User: The target is a DUF465 domain-containing protein from Alphaproteobacteria, and the binder is a nanobody.

Target sequence: MGFELSPEEIEAFTAELARLREEHRDLDSAIDALERMGAINQIQVQRLKKRKLYLKDRITQIEDALTPDIIA

Starting nanobody: QVQLVESGGGLVQAGGSLRLSCAASGRTSSIVAMGWFRRAPGKEREFVATILVSNGLTFYTDSVKGRFTISRDHAKNTVSLQMNSLRPEDTAVYYCAAVVLLNPDNPTDQRIYWGQGTRVTVSA

A model of the two together, with the target as the first chain:
């Protein structure tokens, strides 16, 4: 990993970030609705919440990669 | 708004198969999950299956696992329920449901839309 991203890498990260943000938002809403309706059990809820945390972590990693001044 | 139209219900003998379909129309870009519920005579509506739009993960009630398969056609905003090895206990009105996110900044600002239902009768 160099200190600078290529234009191609920046474009790829930006596109991936947009897709991950959309998935995280949609998953958050779907988990809430399915829980309220009693459609999923606690094991299934935990698996979905782990997926949600993974997405959040990945989003943070990409945001940090696109914002080098914050990475000391 | 979102409109849901179910099809594919009917009469079938035990051990047979049916495929239910649900077409979504209207403002479908905000659908985050689709699924099926059923209501047997004299009983409350129960969850059958759901599929998440964002990642395609599926969930089933225990009594249908291994016999029912939910799938989604992205191009047509259609969800299907393939029902195999049908039993008389599967007799019910099957309702399509869609979870719609109303405000992208607030995940709890959502609405559940329901179809009118399609009747499935499984004879012994």
């Amino acid at each position: 990993m160099g200190f600078e991203l290529s234009p191609e890498e920046i474009e790829a990260f930006t596109a991936e970030l947009a897709r991950l943000r959309e998935e995280h938002r949609d998953l958050d809403s779907a988990i809430d609705a399915l829980e309220r309706m009693g459609a999923i059990n606690q094991i299934q809820v935990q698996r979905l919440k782990k997926r949600k945390l993974y997405l959040k972590d990945r989003i943070t990693q990409i945001e940090d990669a696109l914002t080098p001044d914050i990475i000391a | 708004q979102v409109q849901l139209v179910e099809s594919g219900g009917g009469l079938v003998q035990a051990g047979g198969s049916l495929r239910l379909s649900c077409a979504a129309s209207g403002r479908t870009s905000s659908i985050v999950a689709m699924g099926w519920f059923r209501r047997a005579p004299g009983k409350e509506r129960e969850f059958v299956a759901t599929i998440l739009v964002s990642n395609g993960l599926t969930f089933y009630t225990d009594s249908v696992k291994g016999r029912f398969t939910i799938s989604r056609d992205h191009a047509k905003n259609t969800v299907s329920l393939q029902m195999n090895s049908l039993r008389p206990e599967d007799t019910a009105v099957y309702y399509c449901a869609a979870v719609v996110l109303l405000n992208p900044d607030n995940p709890t600002d959502q609405r559940i839309y329901w179809g009118q239902g399609t009747r499935v009768t499984v004879s012994a």

Where is the site?

Expert: It is mostly helical, spanning target residues Glu23 to Met37, the following loop, and Gln44 to Leu48. Numbering is sequential along each chain, with no antibody scheme. All structures and outcomes here are computed predictions, unconfirmed by experiment. Each variant mutates the incumbent, meaning the best nanobody so far, and is compared with it.

User: Would valine in place of Gln110 disrupt binding?

Expert: Yes, predicted binding weakens. In CDR3, Gln110 hydrogen-bonds to target Asp32 and rests against Ala33. Valine's side chain cannot make that bond, a plausible cause, though the variant has no reliable placement.

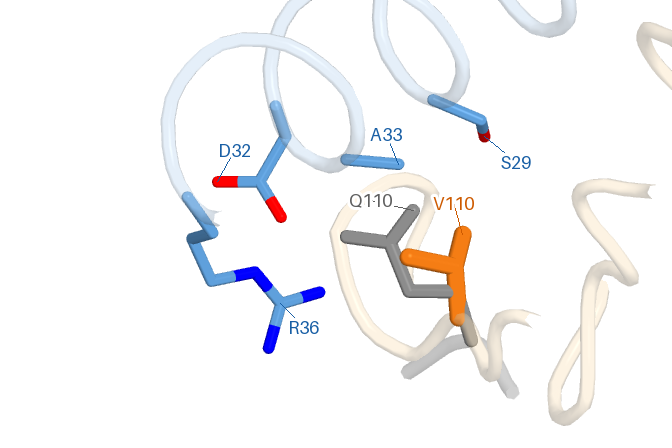
Valine in place of Gln110 near target Ser29, Asp32, Ala33 and Arg36, with the old side chain gray, the new orange and target residues blue. The close-ups each come from a single predicted structure, whose polar contacts are dashed; the text counts only contacts that most of the models share.

User: Characterise the effect of arginine in place of Phe59.

Expert: Unfavourable: predicted binding suffers. This CDR2 ring lies against target Gln44 and Leu48. Arginine's position is uncertain, but its charge probably suits that partly nonpolar surface poorly.

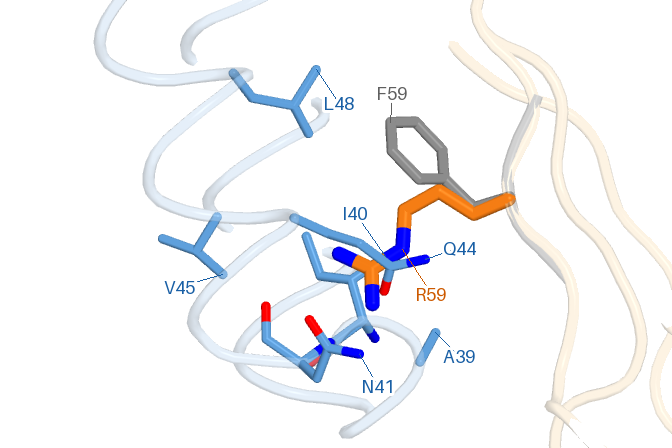
Arginine in place of Phe59, overlaid on the earlier pose near target Ala39, Gln44, Val45 and Leu48.

User: State whether phenylalanine in place of Val32 is favourable or unfavourable.

Expert: Unfavourable, as modelled. The binder's Val32, in CDR1, touches target Asp26. A ring may be too bulky so near the helix, although no dependable pose shows this.

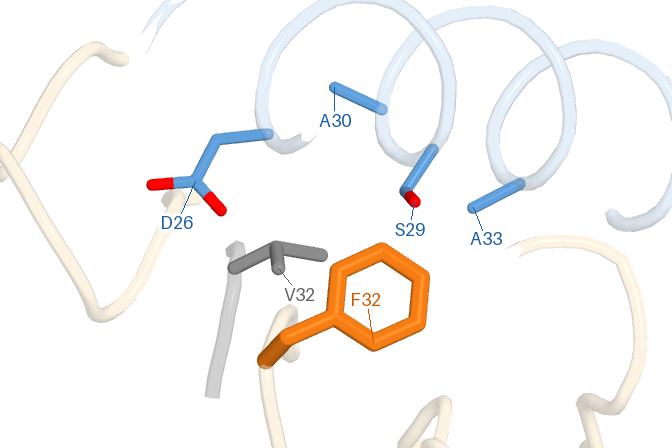
Phenylalanine in place of Val32, near target Asp26, Ser29, Ala30 and Ala33.

User: How do methionines in place of Leu57 and Gln110 affect recognition?

Expert: Predicted recognition suffers. Leu57, in CDR2, only grazes target Leu48, whereas Gln110 bonds to target Asp32. Losing that bond may matter, but the complex is uncertain and neither mutation is isolated.

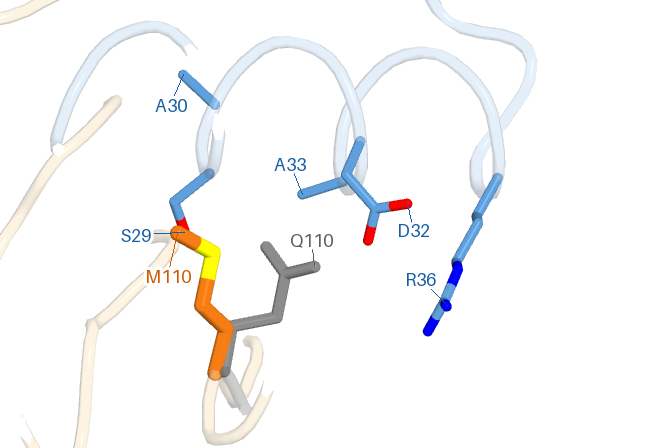
Methionine in place of Gln110, overlaid on the earlier pose near target Asp32, Ala33 and Arg36.

User: Does tyrosine in place of Asn55 lose or gain affinity?

Expert: It gains predicted affinity, and this variant becomes the incumbent. Asn55, in CDR2, hardly reaches target Glu23. Tyrosine lies against target Leu27 and Ala30 and hydrogen-bonds to the Leu27 backbone, so a long ring with a polar tip seems to suit this spot. Elsewhere, binder Ala97 now meets target Met37, and binder Val99 meets target Arg36.

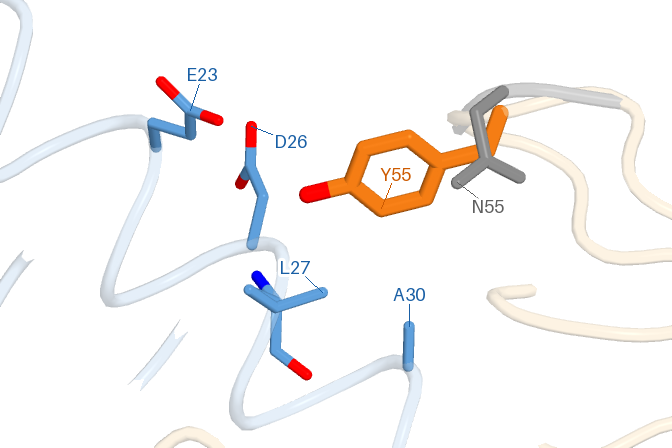
Tyrosine in place of Asn55 near target Glu23, Leu27 and Ala30, with the old binder overlaid on the new pose.

User: Would arginine in place of Ile112 disrupt binding?

Expert: No, it enhances predicted binding and is carried forward. Ile112, in CDR3, only brushes target Arg36 and Met37. Arginine contacts that methionine and hydrogen-bonds to the Arg36 backbone, plausibly reaching a carbonyl exposed at the helix end. Binder Phe47 also picks up target Gly38, while binder Tyr55 loses its packing against target Leu27.

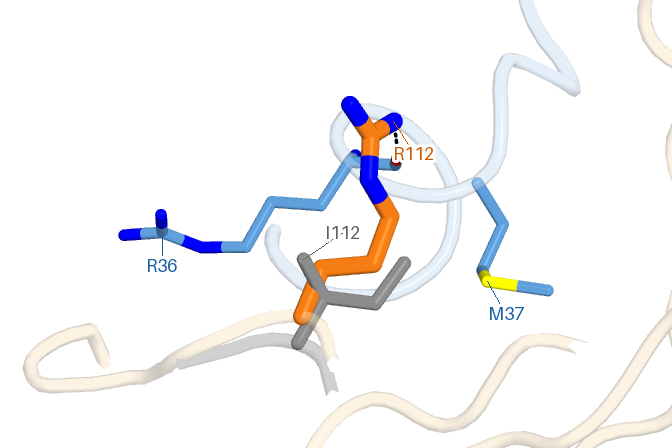
Arginine in place of Ile112, near target Arg36 and Met37.

User: Characterise the effect of tryptophan in place of Leu52.

Expert: Strongly unfavourable: predicted binding falls sharply. Leu52, in CDR2, nestles against target Ala30 and Leu34. The variant cannot be placed reliably; tryptophan probably overfills the space.

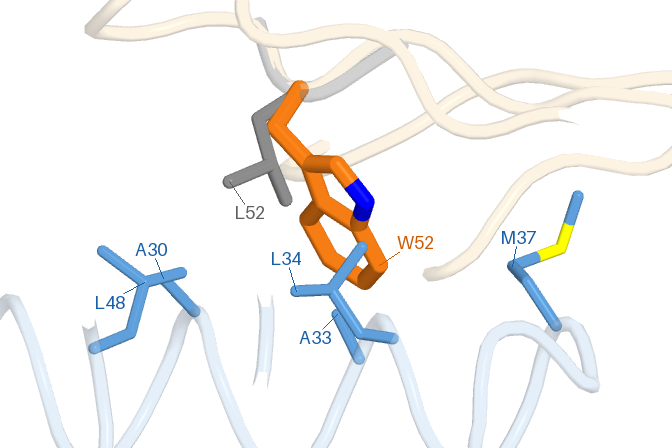
Tryptophan in place of Leu52, overlaid on the earlier pose near target Ala30, Ala33 and Leu34.

User: State whether lysine in place of Ser54, with glutamine in place of Pro104, is favourable or unfavourable.

Expert: Favourable in the prediction, and both join the incumbent. Ser54, in CDR2, has no consistent contact at this stage, whereas lysine lies against target Asp26 and forms a salt bridge. Position 104, in CDR3, skims target Arg25 either way. The charge pair is the likelier explanation, though the mutations arrive together.

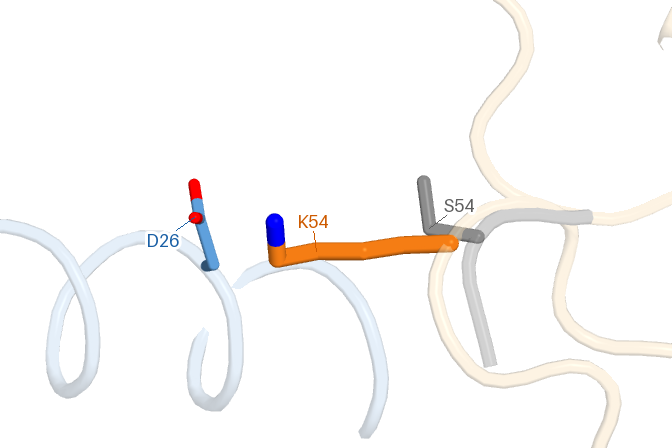
Lysine in place of Ser54, near target Asp26.

User: What happens to recognition with isoleucine in place of Ala97 and histidine in place of Gln110?

Expert: Modelled recognition suffers. Position 97, in CDR3, touches target Met37 either way. Gln110 by now bonds to the backbones of target Ser29, Ala33 and Arg36; histidine bonds to Ser29, Asp32 and Arg36. Binder Val32 loses target Ser29, and binder Phe59 loses target Ala39. The interface may shift, but neither mutation can be singled out.

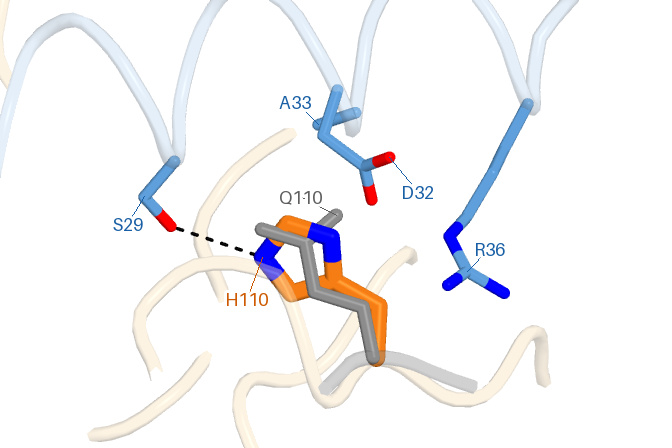
Histidine in place of Gln110, near target Ser29, Asp32, Ala33 and Arg36.

User: Does phenylalanine in place of Arg112 lose or gain affinity?

Expert: It loses predicted affinity. The ring contacts target Arg36 and Met37 but gives up arginine's bond to the Arg36 backbone. Binder Phe47 and Gln110 gain contacts, while binder Ala97 and Val99 lose some and Thr58 loses its backbone bond to target Gln44. Hydrogen bonding seems more useful at 112 than nonpolar bulk.

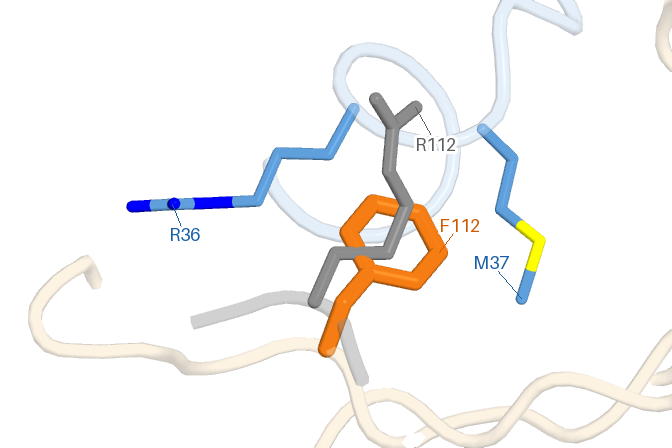
Phenylalanine in place of Arg112, near target Arg36 and Met37.

User: Would serine in place of Pro107, with aspartate in place of Gln110, disrupt binding?

Expert: Yes, computed binding weakens. Pro107, in CDR3, sits against target Arg25, Asp28 and Ser29, with a backbone bond to Ser29; serine holds none of these. Aspartate keeps only the backbone bond to target Arg36. Binder Asp109 replaces Thr108 in bonding to that arginine, and binder Arg111 brings a like charge near it. CDR3 appears to rearrange, through either mutation or both.

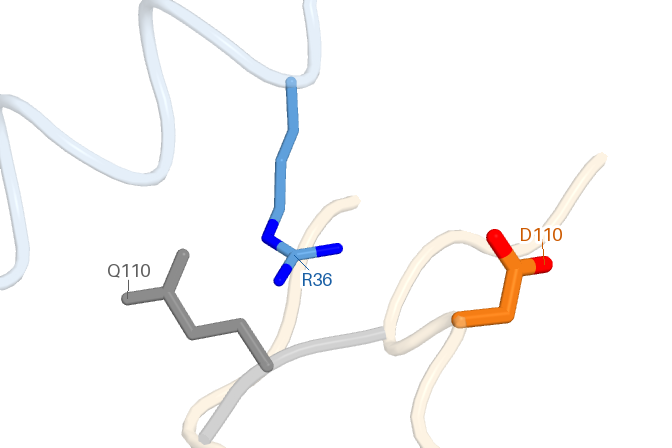
Aspartate in place of Gln110 near target Arg36, with the old binder overlaid on the new pose.

User: Characterise isoleucine in place of Thr50 together with leucine in place of Val99.

Expert: Very unfavourable: predicted binding suffers greatly. Thr50, in CDR2, touches target Met37, and Val99, in CDR3, touches target Ala33, Arg36 and Met37. Larger side chains may crowd the methionine, but no trustworthy pose emerges.

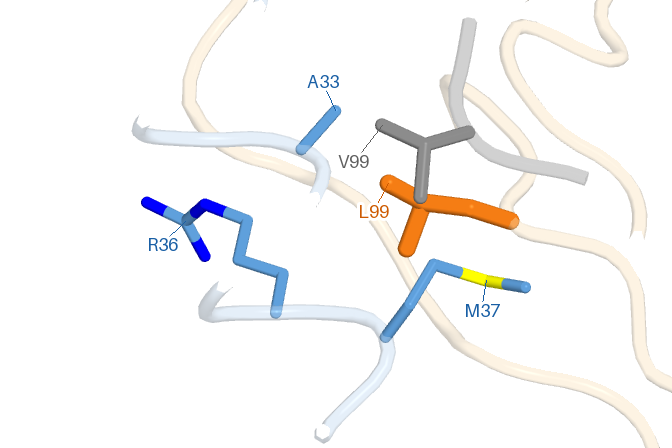
Leucine in place of Val99, near target Ala33, Arg36 and Met37.

User: State whether proline in place of Gln104, with glutamate in place of Arg111, is favourable or unfavourable.

Expert: Neither; the prediction looks neutral, so the incumbent stays. Gln104 only skims target Arg25, proline has no lasting contact, and neither residue at 111 has one. This hints that Lys54 supplies the earlier gain.

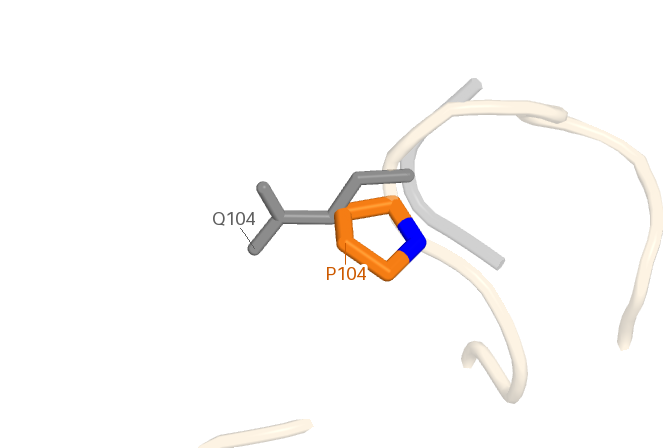
Proline in place of Gln104, with no target residue close enough to draw.

User: How does phenylalanine in place of Leu52 affect recognition?

Expert: Predicted recognition suffers badly. Leucine's fit against target Ala30 and Leu34 gives way to an uncertain complex. As with tryptophan, the ring seems too large or rigid.

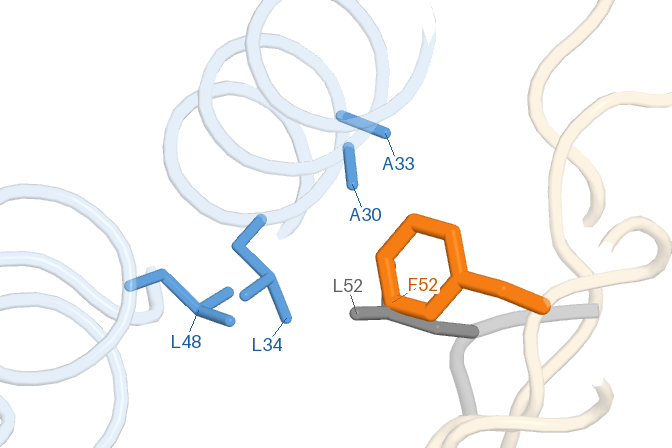
Phenylalanine in place of Leu52, near target Ala30, Ala33, Leu34 and Leu48.

User: Does leucine in place of Thr50 lose or gain affinity?

Expert: It loses a great deal of predicted affinity. Threonine contacts target Met37, while leucine's position is unresolved. This mutation stands alone, suggesting that 50 needs threonine's small size or its hydroxyl, despite the nonpolar neighbour.

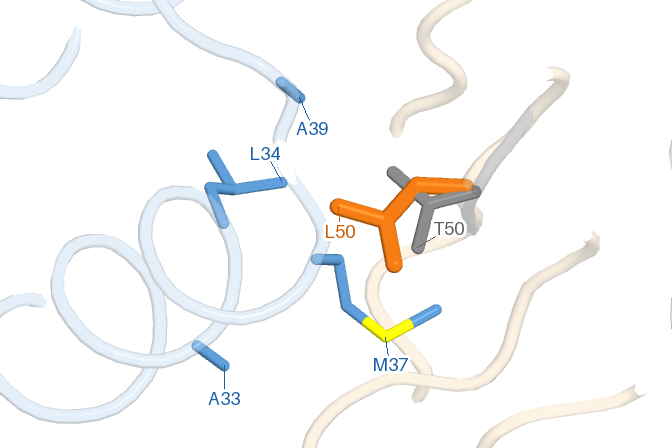
Leucine in place of Thr50, overlaid on the earlier pose near target Leu34, Met37 and Ala39.

User: Would glycine in place of Leu101 disrupt binding?

Expert: No, predicted binding looks undisturbed, and the incumbent stands. Leu101, in CDR3, merely brushes target Ser29, and glycine has no regular partner. Binder Gln110 reshuffles its contacts and binder Val32 loses one, apparently at little net cost.

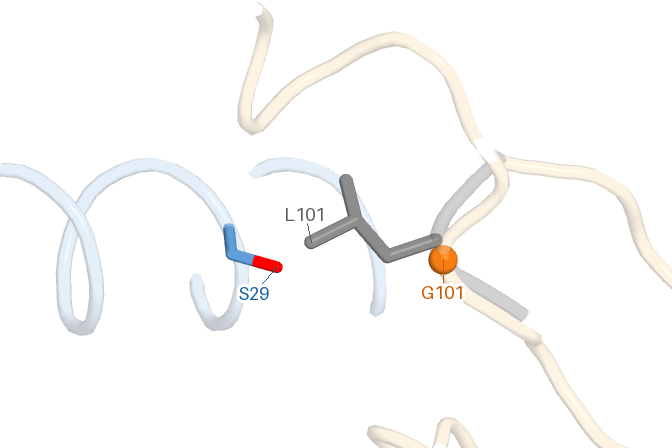
Glycine in place of Leu101, near target Ser29.

User: Characterise the effect of asparagine in place of Thr108.

Expert: Neutral: modelled binding is essentially unaltered, so threonine stays. Both CDR3 residues touch target Asp32 and make a backbone bond to target Arg36. Asparagine adds a hydrogen bond to Asp32; the contacts do not explain why that brings no gain.

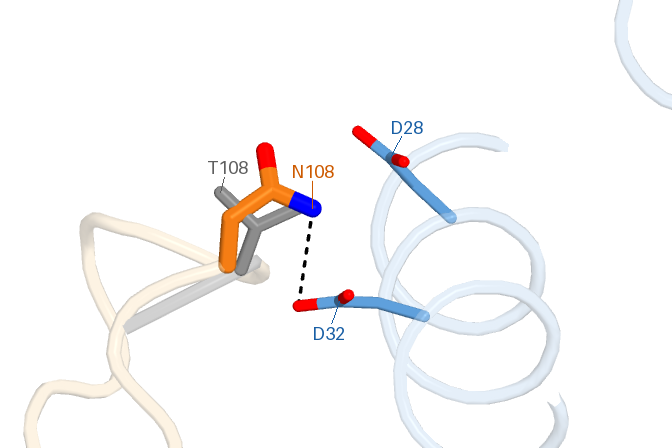
Asparagine in place of Thr108, near target Asp28 and Asp32.

User: State whether glutamine in place of Phe59, with methionine in place of Ala97, is favourable or unfavourable.

Expert: Strongly unfavourable, as predicted. Phe59 now covers target Leu34, Ala39, Gln44 and Val45. Glutamine bonds to target Gln44 and the Asn41 backbone but loses Val45. Position 97 still touches target Met37, while binder Val32, Phe37 and Phe47 lose contacts. The missing ring, added bulk at 97, or both could be responsible.

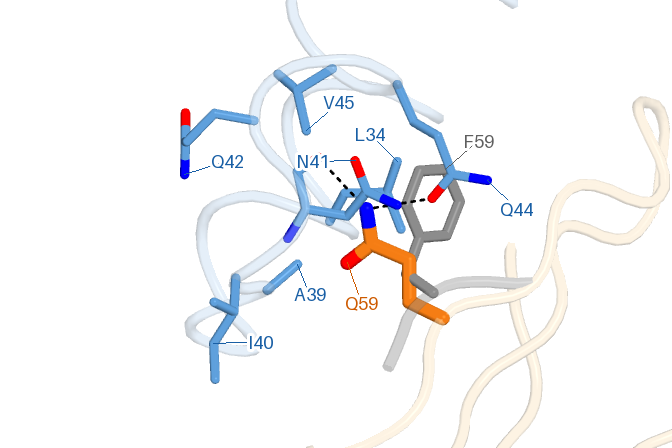
Glutamine in place of Phe59, near target Leu34, Ala39, Asn41, Gln44 and Val45.

User: How does arginine in place of Lys54 affect recognition?

Expert: Predicted recognition looks essentially the same, so lysine stays. Both rest against target Asp26 and form a salt bridge, suggesting that either positive side chain serves.

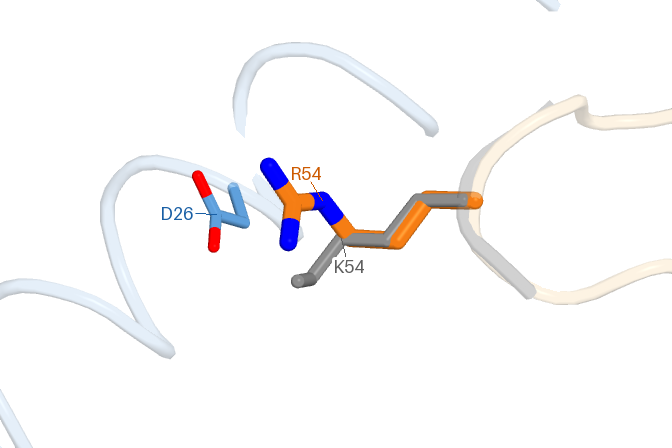
Arginine in place of Lys54, near target Asp26.

User: Which design is best overall?

Expert: The best in the predictions is: QVQLVESGGGLVQAGGSLRLSCAASGRTSSIVAMGWFRRAPGKEREFVATILVKYGLTFYTDSVKGRFTISRDHAKNTVSLQMNSLRPEDTAVYYCAAVVLLNQDNPTDQRRYWGQGTRVTVSA

It carries lysine in place of Ser54, tyrosine in place of Asn55, glutamine in place of Pro104 and arginine in place of Ile112. Its predicted binding is far better than the start's, with moderate confidence in the interface.

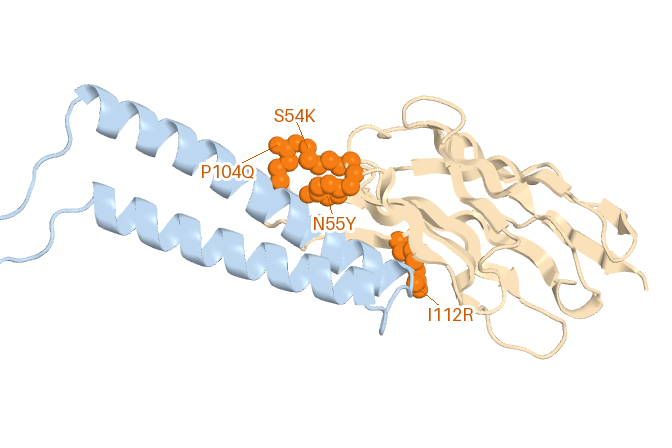
The final complex, with the target pale blue, the binder pale orange and side chains that differ from the start as orange spheres.

User: What does this target want from a binder?

Expert: The predictions favour a snug, largely nonpolar centre. Binder Leu52 meets target Ala30 and Leu34, binder Phe37, Thr50, Ala97 and Val99 surround target Met37, and the binder's aromatic Phe59 covers the patch around target Val45.

Around that centre, they favour a positive side chain at binder position 54 for target Asp26, tyrosine at 55 for the target's Leu27 backbone, and arginine at 112 for its Arg36 backbone. Binder Pro107 and Gln110 hold the helix, and every variant replacing Gln110 fares worse, though only valine is tested alone. Binder positions 101, 104, 108 and 111 appear to tolerate the changes tried.

The predictions argue against aromatic rings at binder positions 32, 52 and 112, larger nonpolar residues at 50, and arginine at 59. Extra bulk at 97 or 99 and glutamine at 59 also look risky, although that evidence comes only from paired mutations.